Client: What is the target, and where does the binder sit?

Consultant: It is a CYTH domain-containing protein from Paenibacillus. The site spans several strands and a neighboring helix, with hydrophobic side chains among polar and charged ones.

Client: The target sequence is: MAQEIERKYLLTGYPDNLNITRTQEIDQTYLASTESESLRVRRLLSNGEESFTMTHKAGRGISRDETEFQIGADMYEQLTERLQVTPLKKTRHKVLIDGRTYDMDIYHNTVQQGLMTIEIEFDSEDEFRAYQAPDWFGEDVTEQEKYLNSRLWQDIQSH

The starting minibinder, of 63 residues, is: MTFQEQLYEIMLEMEKEKVEKLLKHYKRMYKVLEKTGSDKEGRYFLKRFIKAMEKALEEKDKQ

In silico complex, binder last:
Amino acid sequence: MAQEIERKYLLTGYPDNLNITRTQEIDQTYLASTESESLRVRRLLSNGEESFTMTHKAGRGISRDETEFQIGADMYEQLTERLQVTPLKKTRHKVLIDGRTYDMDIYHNTVQQGLMTIEIEFDSEDEFRAYQAPDWFGEDVTEQEKYLNSRLWQDIQSH
Amino acid sequence: MTFQEQLYEIMLEMEKEKVEKLLKHYKRMYKVLEKTGSDKEGRYFLKRFIKAMEKALEEKDKQ
Repeated sequence: MAQEIERKYLLTGYPDNLNITRTQEIDQTYLASTESESLRVRRLLSNGEESFTMTHKAGRGISRDETEFQIGADMYEQLTERLQVTPLKKTRHKVLIDGRTYDMDIYHNTVQQGLMTIEIEFDSEDEFRAYQAPDWFGEDVTEQEKYLNSRLWQDIQSH
Repeated sequence: MTFQEQLYEIMLEMEKEKVEKLLKHYKRMYKVLEKTGSDKEGRYFLKRFIKAMEKALEEKDKQ
């Protein structure tokens, strides 16, 4: 079990010289979701290698409990093929800025076209509260539920 | 719809044989976590997930 404390910002662009340290292609499907819990499966492609995970998140507010399991391709296919749902598709760049790693997500099939976000994780609530984003980050959407990945995925199914 | 009901509905939609395979896998994982005493929240989730699978298999057996 791990705690997540993070902020999320919208992006409309980014500097040309960002230090991208890793890139992942991600397909993400939610199996169950409420206001306080979610269960999702992911297919990740990184450095030519596929991996598959199942992630449970629980809790509300700025800190959540996360439990993640590795699963096989066969299990992923069994969980996703019969549901006849569309996965949320995004490219994730791990970006190093001033010694800190960020997740910059470029969404490919959200209802809102051209959606990009950047996320940063903190070790404590004090660090979270004290954080000041670079000027080129856009709106802080950390507490806006419509930008939760589970909600973005749900919107795809309803459109 | 509650989280538990959503878990049940997903398992009910899957083929019986695939639910049986999934159930076997997560029961084994639950036993490993229980033996080590780790991940109380994850174990609680797995218990609920297993319960949803068992309920779905019971329903499939009636049909």

How should I interpret the mutants?

Consultant: All structures and outcomes here are computed, with no measurement behind them. Each mutant is compared with the baseline, the best design so far. Residues belong to the binder unless marked as the target's.

Client: What does D39->F/G42->Q do? Loop residue D39 touches target M1, and G42 in helix 3 grazes target T67.

Consultant: The modelled interaction is about the same, so the baseline stays. Q42 meets target M1 and T67, hydrogen bonding to the former's backbone, but F39 finds no steady partner and E41 loses target M1. Gains and losses may cancel.

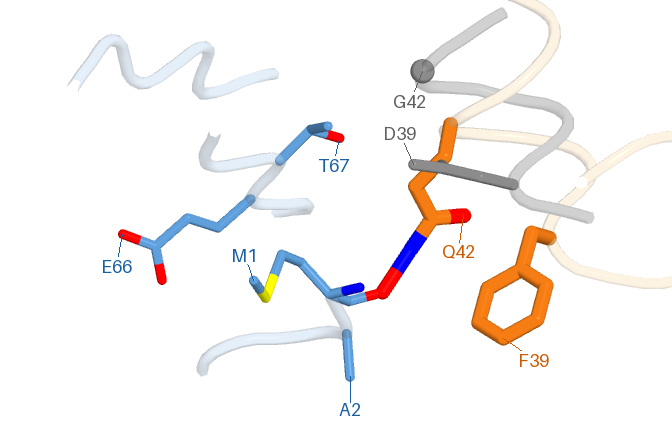
D39->F/G42->Q is shown near target M1, A2, E66 and T67, with old side chains gray, new ones orange and target residues blue. Dashes in these pictures mark polar contacts in a single prediction; the description keeps to bonds found in a majority of the models.

Client: And I10->V/H25->Y? I10 in helix 1 rests on target L31, and H25 in helix 2 on target M75.

Consultant: The modelled interaction gets stronger, and both replacements carry forward. V10 touches target L31 and L83, while Y25 only brushes target Q70. The smaller valine may settle better between the leucines, though neither replacement can be credited alone.

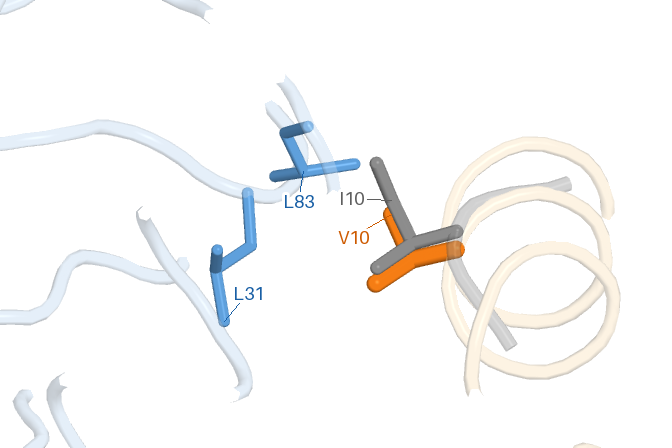
I10->V is shown with target L31 and L83.

Client: What about E13->G/L46->Y? E13 in helix 1 grazes target R82, and L46 in helix 3 contacts target F69.

Consultant: This pair weakens the modelled interaction and is dropped. The G13 backbone hydrogen bonds to target R82, and Y46 meets target T67. Positions 29, 45 and 46 all lose target F69, suggesting disturbed packing, and glycine may also loosen its helix.

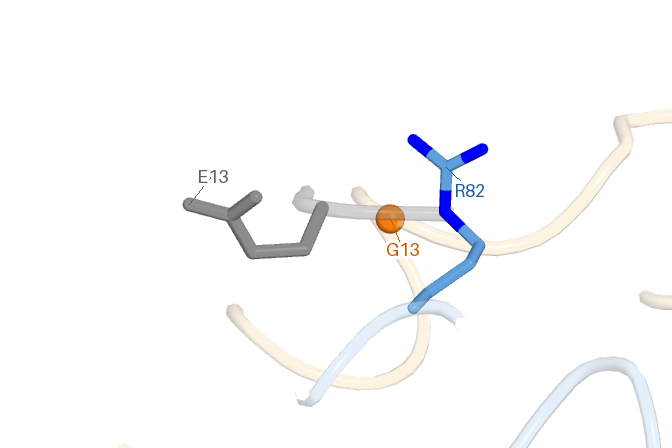
E13->G is shown beside target R82.

Client: K18 in helix 2 lies against target Q78. What happens with K18->F?

Consultant: The modelled interaction becomes much stronger, making this the baseline. F18 contacts target M75, Q78 and L79, while M14 gains target R82 and L83, and E13 also reaches target L83. The ring probably covers the hydrophobic face of this target helix better than a charged lysine can.

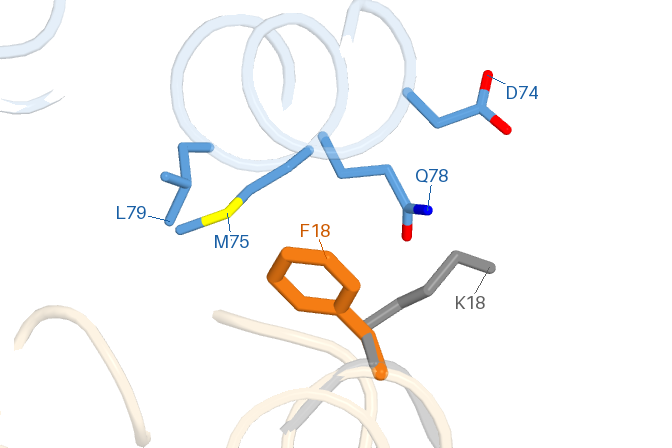
K18->F is shown with target D74, M75, Q78 and L79.

Client: How about E41->P? E41 in helix 3 sits against target D65, another negative side chain.

Consultant: There is little change in the modelled interaction, and E41 stays. P41 touches target M1 and D65. Either the repulsion costs little, or proline's backbone constraints offset its removal.

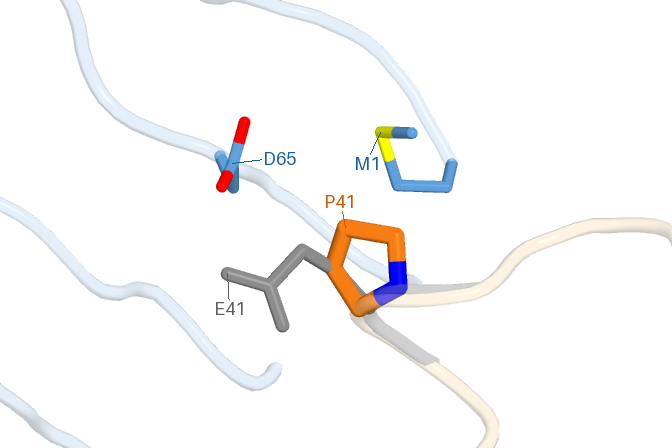
E41->P is shown with target M1 and D65.

Client: And L7->Y/D39->E? L7 in helix 1 touches target A32, and D39 touches target M1.

Consultant: The modelled interaction gets much weaker, so neither is kept. E39 retains target M1, but Y7 shifts to target L39, while F3 loses target H56 and V10 loses target L31. The bulky ring may displace helix 1, although its effect is not isolated.

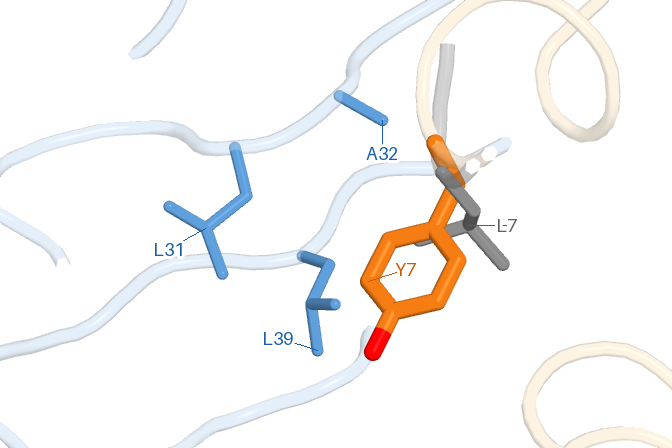
L7->Y is shown with target L31, A32 and L39.

Client: E13 now touches target L83, and its backbone hydrogen bonds to target R82. What does E13->K do?

Consultant: It leaves the modelled interaction essentially level and is not adopted. K13 loses the leucine contact but keeps the hydrogen bond. A backbone bond needs no particular side chain, which may explain why reversing the charge matters little.

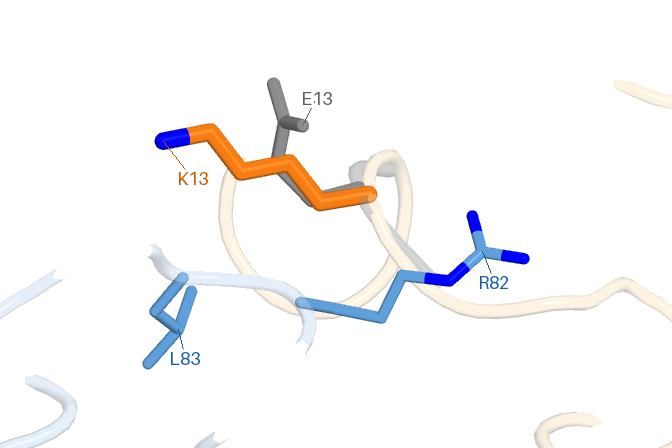
E13->K is shown with target R82 and L83.

Client: What about L7->F/R48->L? L7 contacts target A32, and R48 in helix 3 forms a salt bridge with target E37.

Consultant: The modelled interaction is far weaker, and the baseline stands. The prediction cannot place the binder reliably, so there are no new contacts to interpret. Crowding at position 7 and removal of the salt bridge are both possible causes.

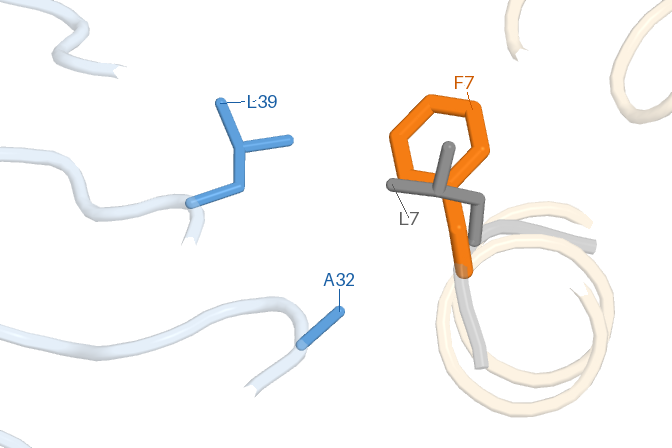
L7->F is shown with target A32 and L39.

Client: And M29->Y/F45->Y? M29 in helix 2 touches target F69, and F45 in helix 3 sits against target L39, H56 and F69.

Consultant: Together they weaken the modelled interaction greatly and are discarded. Y29 has no stable target contact, while Y45 keeps the same partners. Lost methionine packing or a poorly accommodated hydroxyl could be responsible.

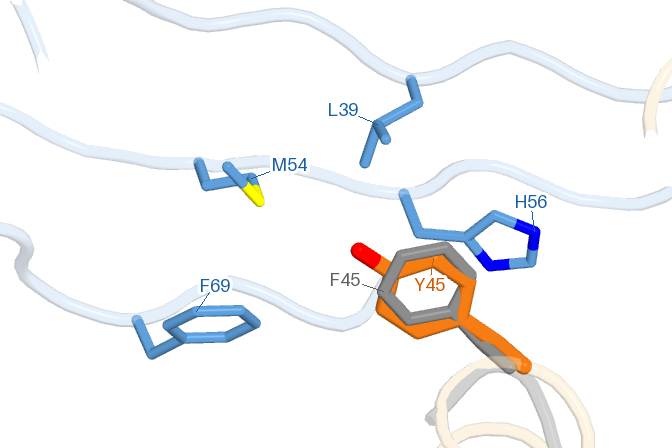
F45->Y is shown with target L39, M54, H56 and F69.

Client: How does E41->K/F45->L fare? E41 lies by target D65, and F45 by target L39, H56 and F69.

Consultant: A much weaker modelled interaction results, so the baseline holds. K41 forms a salt bridge with target D65, but L45 touches only target H56 and T67, and Y26 loses target M54. The new charge pair apparently cannot make up for lost hydrophobic packing.

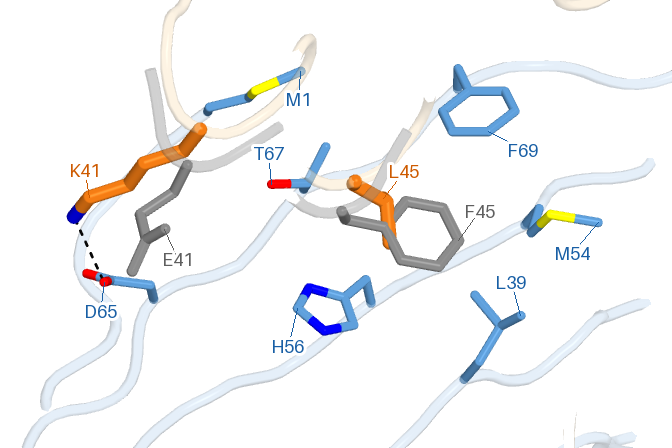
E41->K/F45->L is shown with target residues including L39, H56, D65, T67 and F69.

Client: Loop residue E15 makes a salt bridge with target R82. What about E15->T?

Consultant: The modelled interaction hardly moves, and E15 remains. T15 only skims target R82, while Y25 gains target M75 and a hydrogen bond to the backbone of target Q70. The bridge may be worth little, or these gains may compensate.

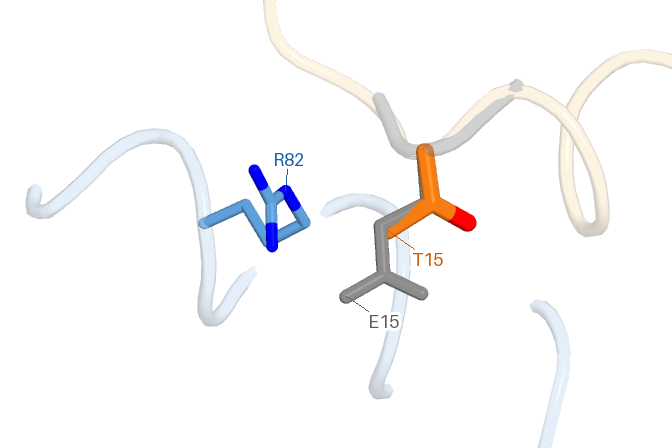
E15->T is shown beside target R82.

Client: What does F45->Y do alone, where F45 meets target L39, H56 and F69?

Consultant: It makes the modelled interaction much weaker, so F45 stays. Y45 trades target F69 for target T67, and F49 loses target M54. The added hydroxyl is enough to do harm, plausibly because a polar tip fits poorly in this largely hydrophobic spot.

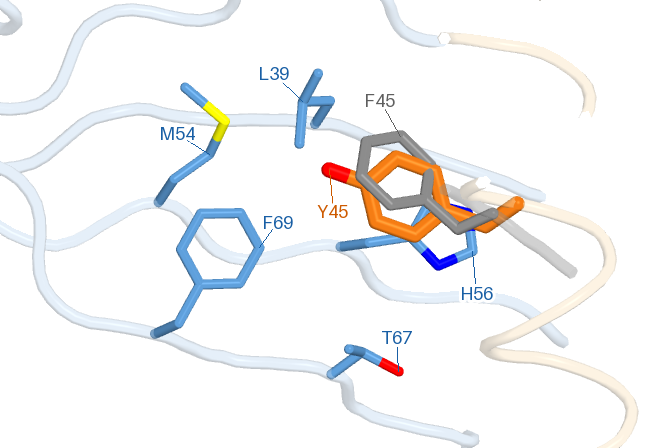
F45->Y is shown with target L39, M54, H56, T67 and F69.

Client: And F18->Y/D39->E? F18 covers target M75, Q78 and L79, and D39 touches target M1.

Consultant: The modelled interaction gets weaker, and neither carries forward. E39 keeps its partner, but Y18 exchanges target L79 for target D74, and M14 loses target R82 and L83. The hydroxyl may draw the ring toward polar surroundings, though E39 could contribute too.

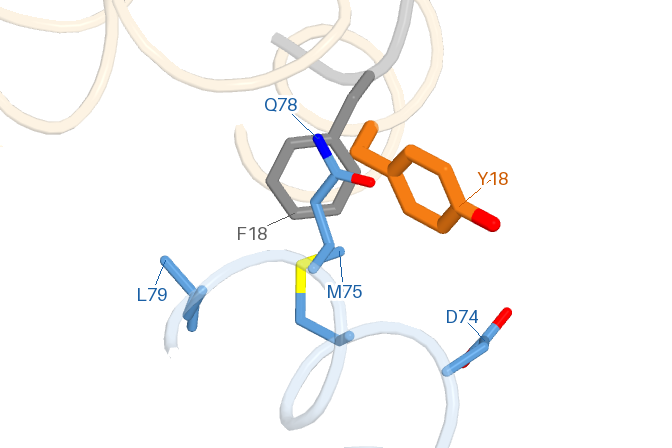
F18->Y is shown with target D74, M75, Q78 and L79.

Client: What about M14->F/Y26->F? Loop residue M14 touches target L79, R82 and L83, and Y26 in helix 2 touches target M54 and M75.

Consultant: This mutant strengthens the modelled interaction and becomes the baseline. F14 keeps the same partners, and F26 contacts target M54 and F69. L22 gains target L79, and K21 forms a salt bridge with target D74. Both nonpolar rings plausibly suit these hydrophobic surfaces, but their separate shares are unknown.

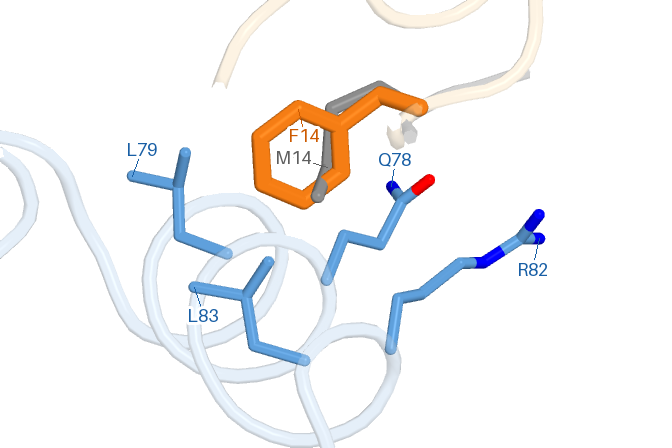
M14->F is shown with target Q78, L79, R82 and L83.

Client: And F26->L/F49->E? F26 touches target M54 and F69, and F49 in helix 3 touches target L39 and M54.

Consultant: The modelled interaction weakens sharply, so both phenylalanines stay. L26 keeps target F69, and E49 keeps target L39 while hydrogen bonding to target H56, but neither holds target M54. Burying a charge and shrinking a hydrophobic side chain probably cost more than that bond returns.

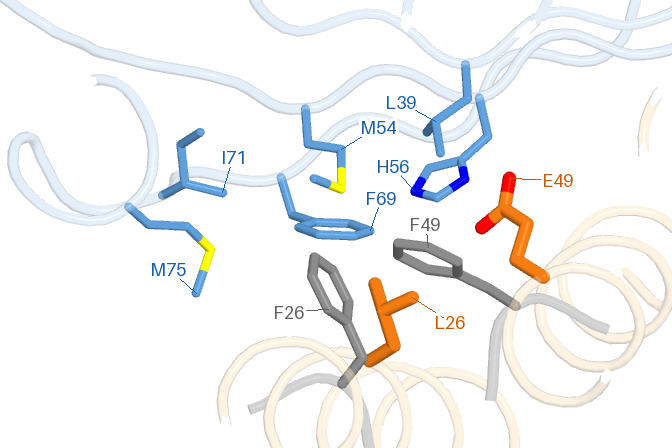
F26->L/F49->E is shown with target L39, M54, H56, F69, I71 and M75.

Client: How about L7->F/D39->A? L7 rests on target A32, while D39 touches target M1 and now hydrogen bonds to target T67.

Consultant: The modelled interaction comes out far weaker, leaving the baseline in place. F7 moves to target L39, and A39 loses the hydrogen bond and scarcely reaches target M1. E13, L22 and F26 also lose contacts, suggesting a wider shift that either replacement might cause.

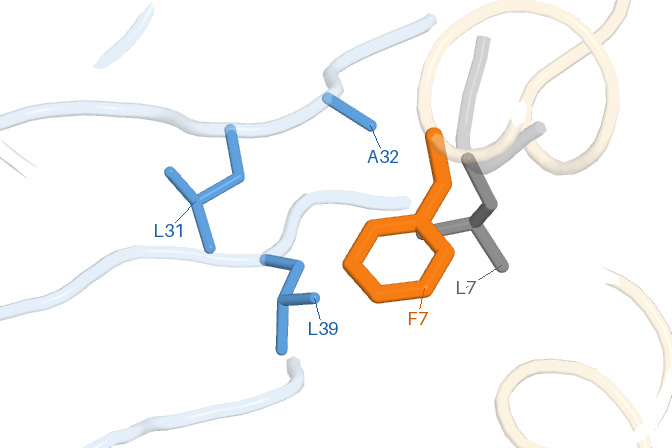
L7->F is shown with target L31, A32 and L39.

Client: What happens with E13->T/F45->M? E13 contacts target L83, and F45 contacts target L39, H56 and F69.

Consultant: They give a much weaker modelled interaction and are set aside. T13 has no lasting partner, and M45 retains only target H56. Since position 13 tolerates lysine and other mutants at 45 also fare badly, losing the flat ring is the likelier cause.

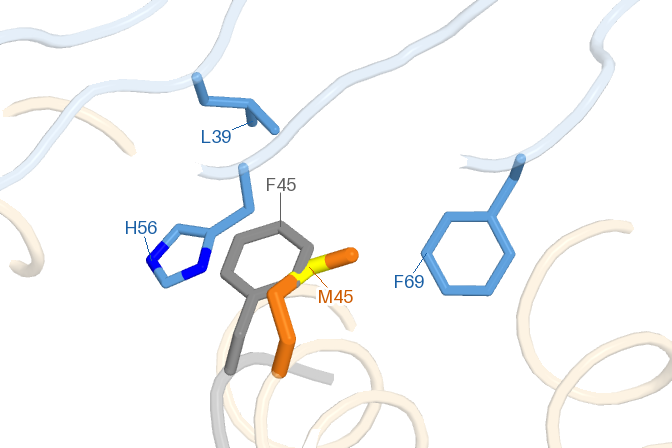
F45->M is shown with target L39, H56 and F69.

Client: And L7->F/F26->A? L7 meets target A32, and F26 meets target M54 and F69.

Consultant: The modelled interaction gets much weaker, and neither is kept. F7 touches target A32 and L39, A26 has no steady contact, and the salt bridges from E15 and K21 disappear. Extra bulk at 7 and a gap at 26 may both unsettle the binder.

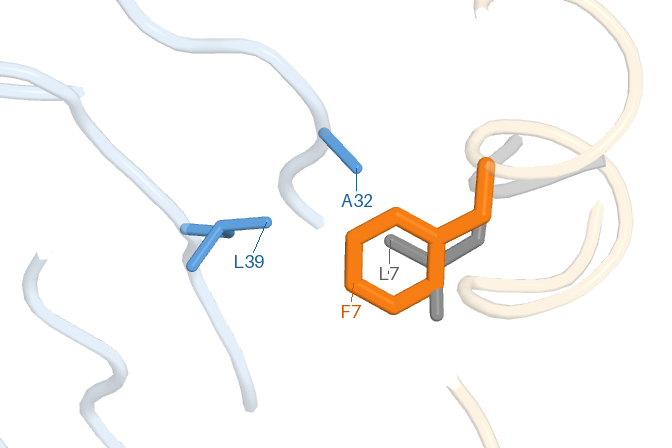
L7->F is shown beside target A32 and L39.

Client: Which design is best overall?

Consultant: The one carrying I10->V/M14->F/K18->F/H25->Y/Y26->F. Its interface is confidently predicted, and its modelled interaction is much stronger than the starting design's. Its sequence is: MTFQEQLYEVMLEFEKEFVEKLLKYFKRMYKVLEKTGSDKEGRYFLKRFIKAMEKALEEKDKQ

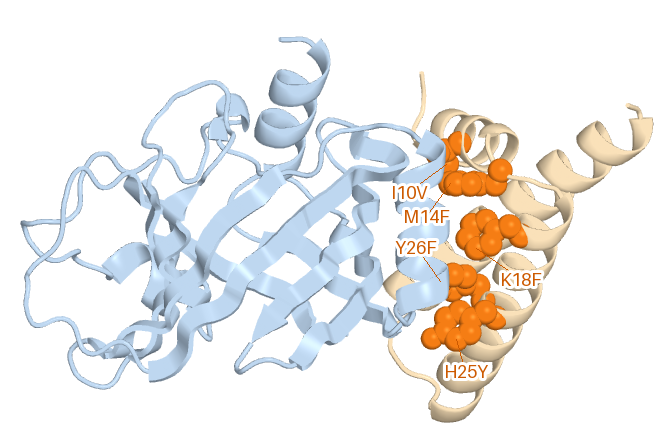
The whole final complex is shown with the target pale blue, the binder pale orange and side chains that differ from the start as orange spheres.

Client: So what does this target want from a binder?

Consultant: The predictions favor well-fitted hydrophobic side chains over both parts of the site. Along the helix bearing target M75, L79 and L83, phenylalanine at 18 is the clearest gain, accompanied by V10, F14 and L22. Over the strands, they favor phenylalanines at 26, 45 and 49 against target L39, M54, H56 and F69. F3 also makes broad contact and Q6 hydrogen bonds to the backbone of target S33, though neither is varied.

Around that core, E15, K21 and R48 pair with target R82, D74 and E37, respectively. Single replacements that alter charge at 13, 15 or 41 make little predicted difference.

The predictions most directly disfavor tyrosine at 45. With less certainty, because the replacements come in pairs, they also argue against leucine or methionine at 45, aromatic bulk in place of L7, tyrosine at 18, smaller side chains at 26 and a negative charge at 49.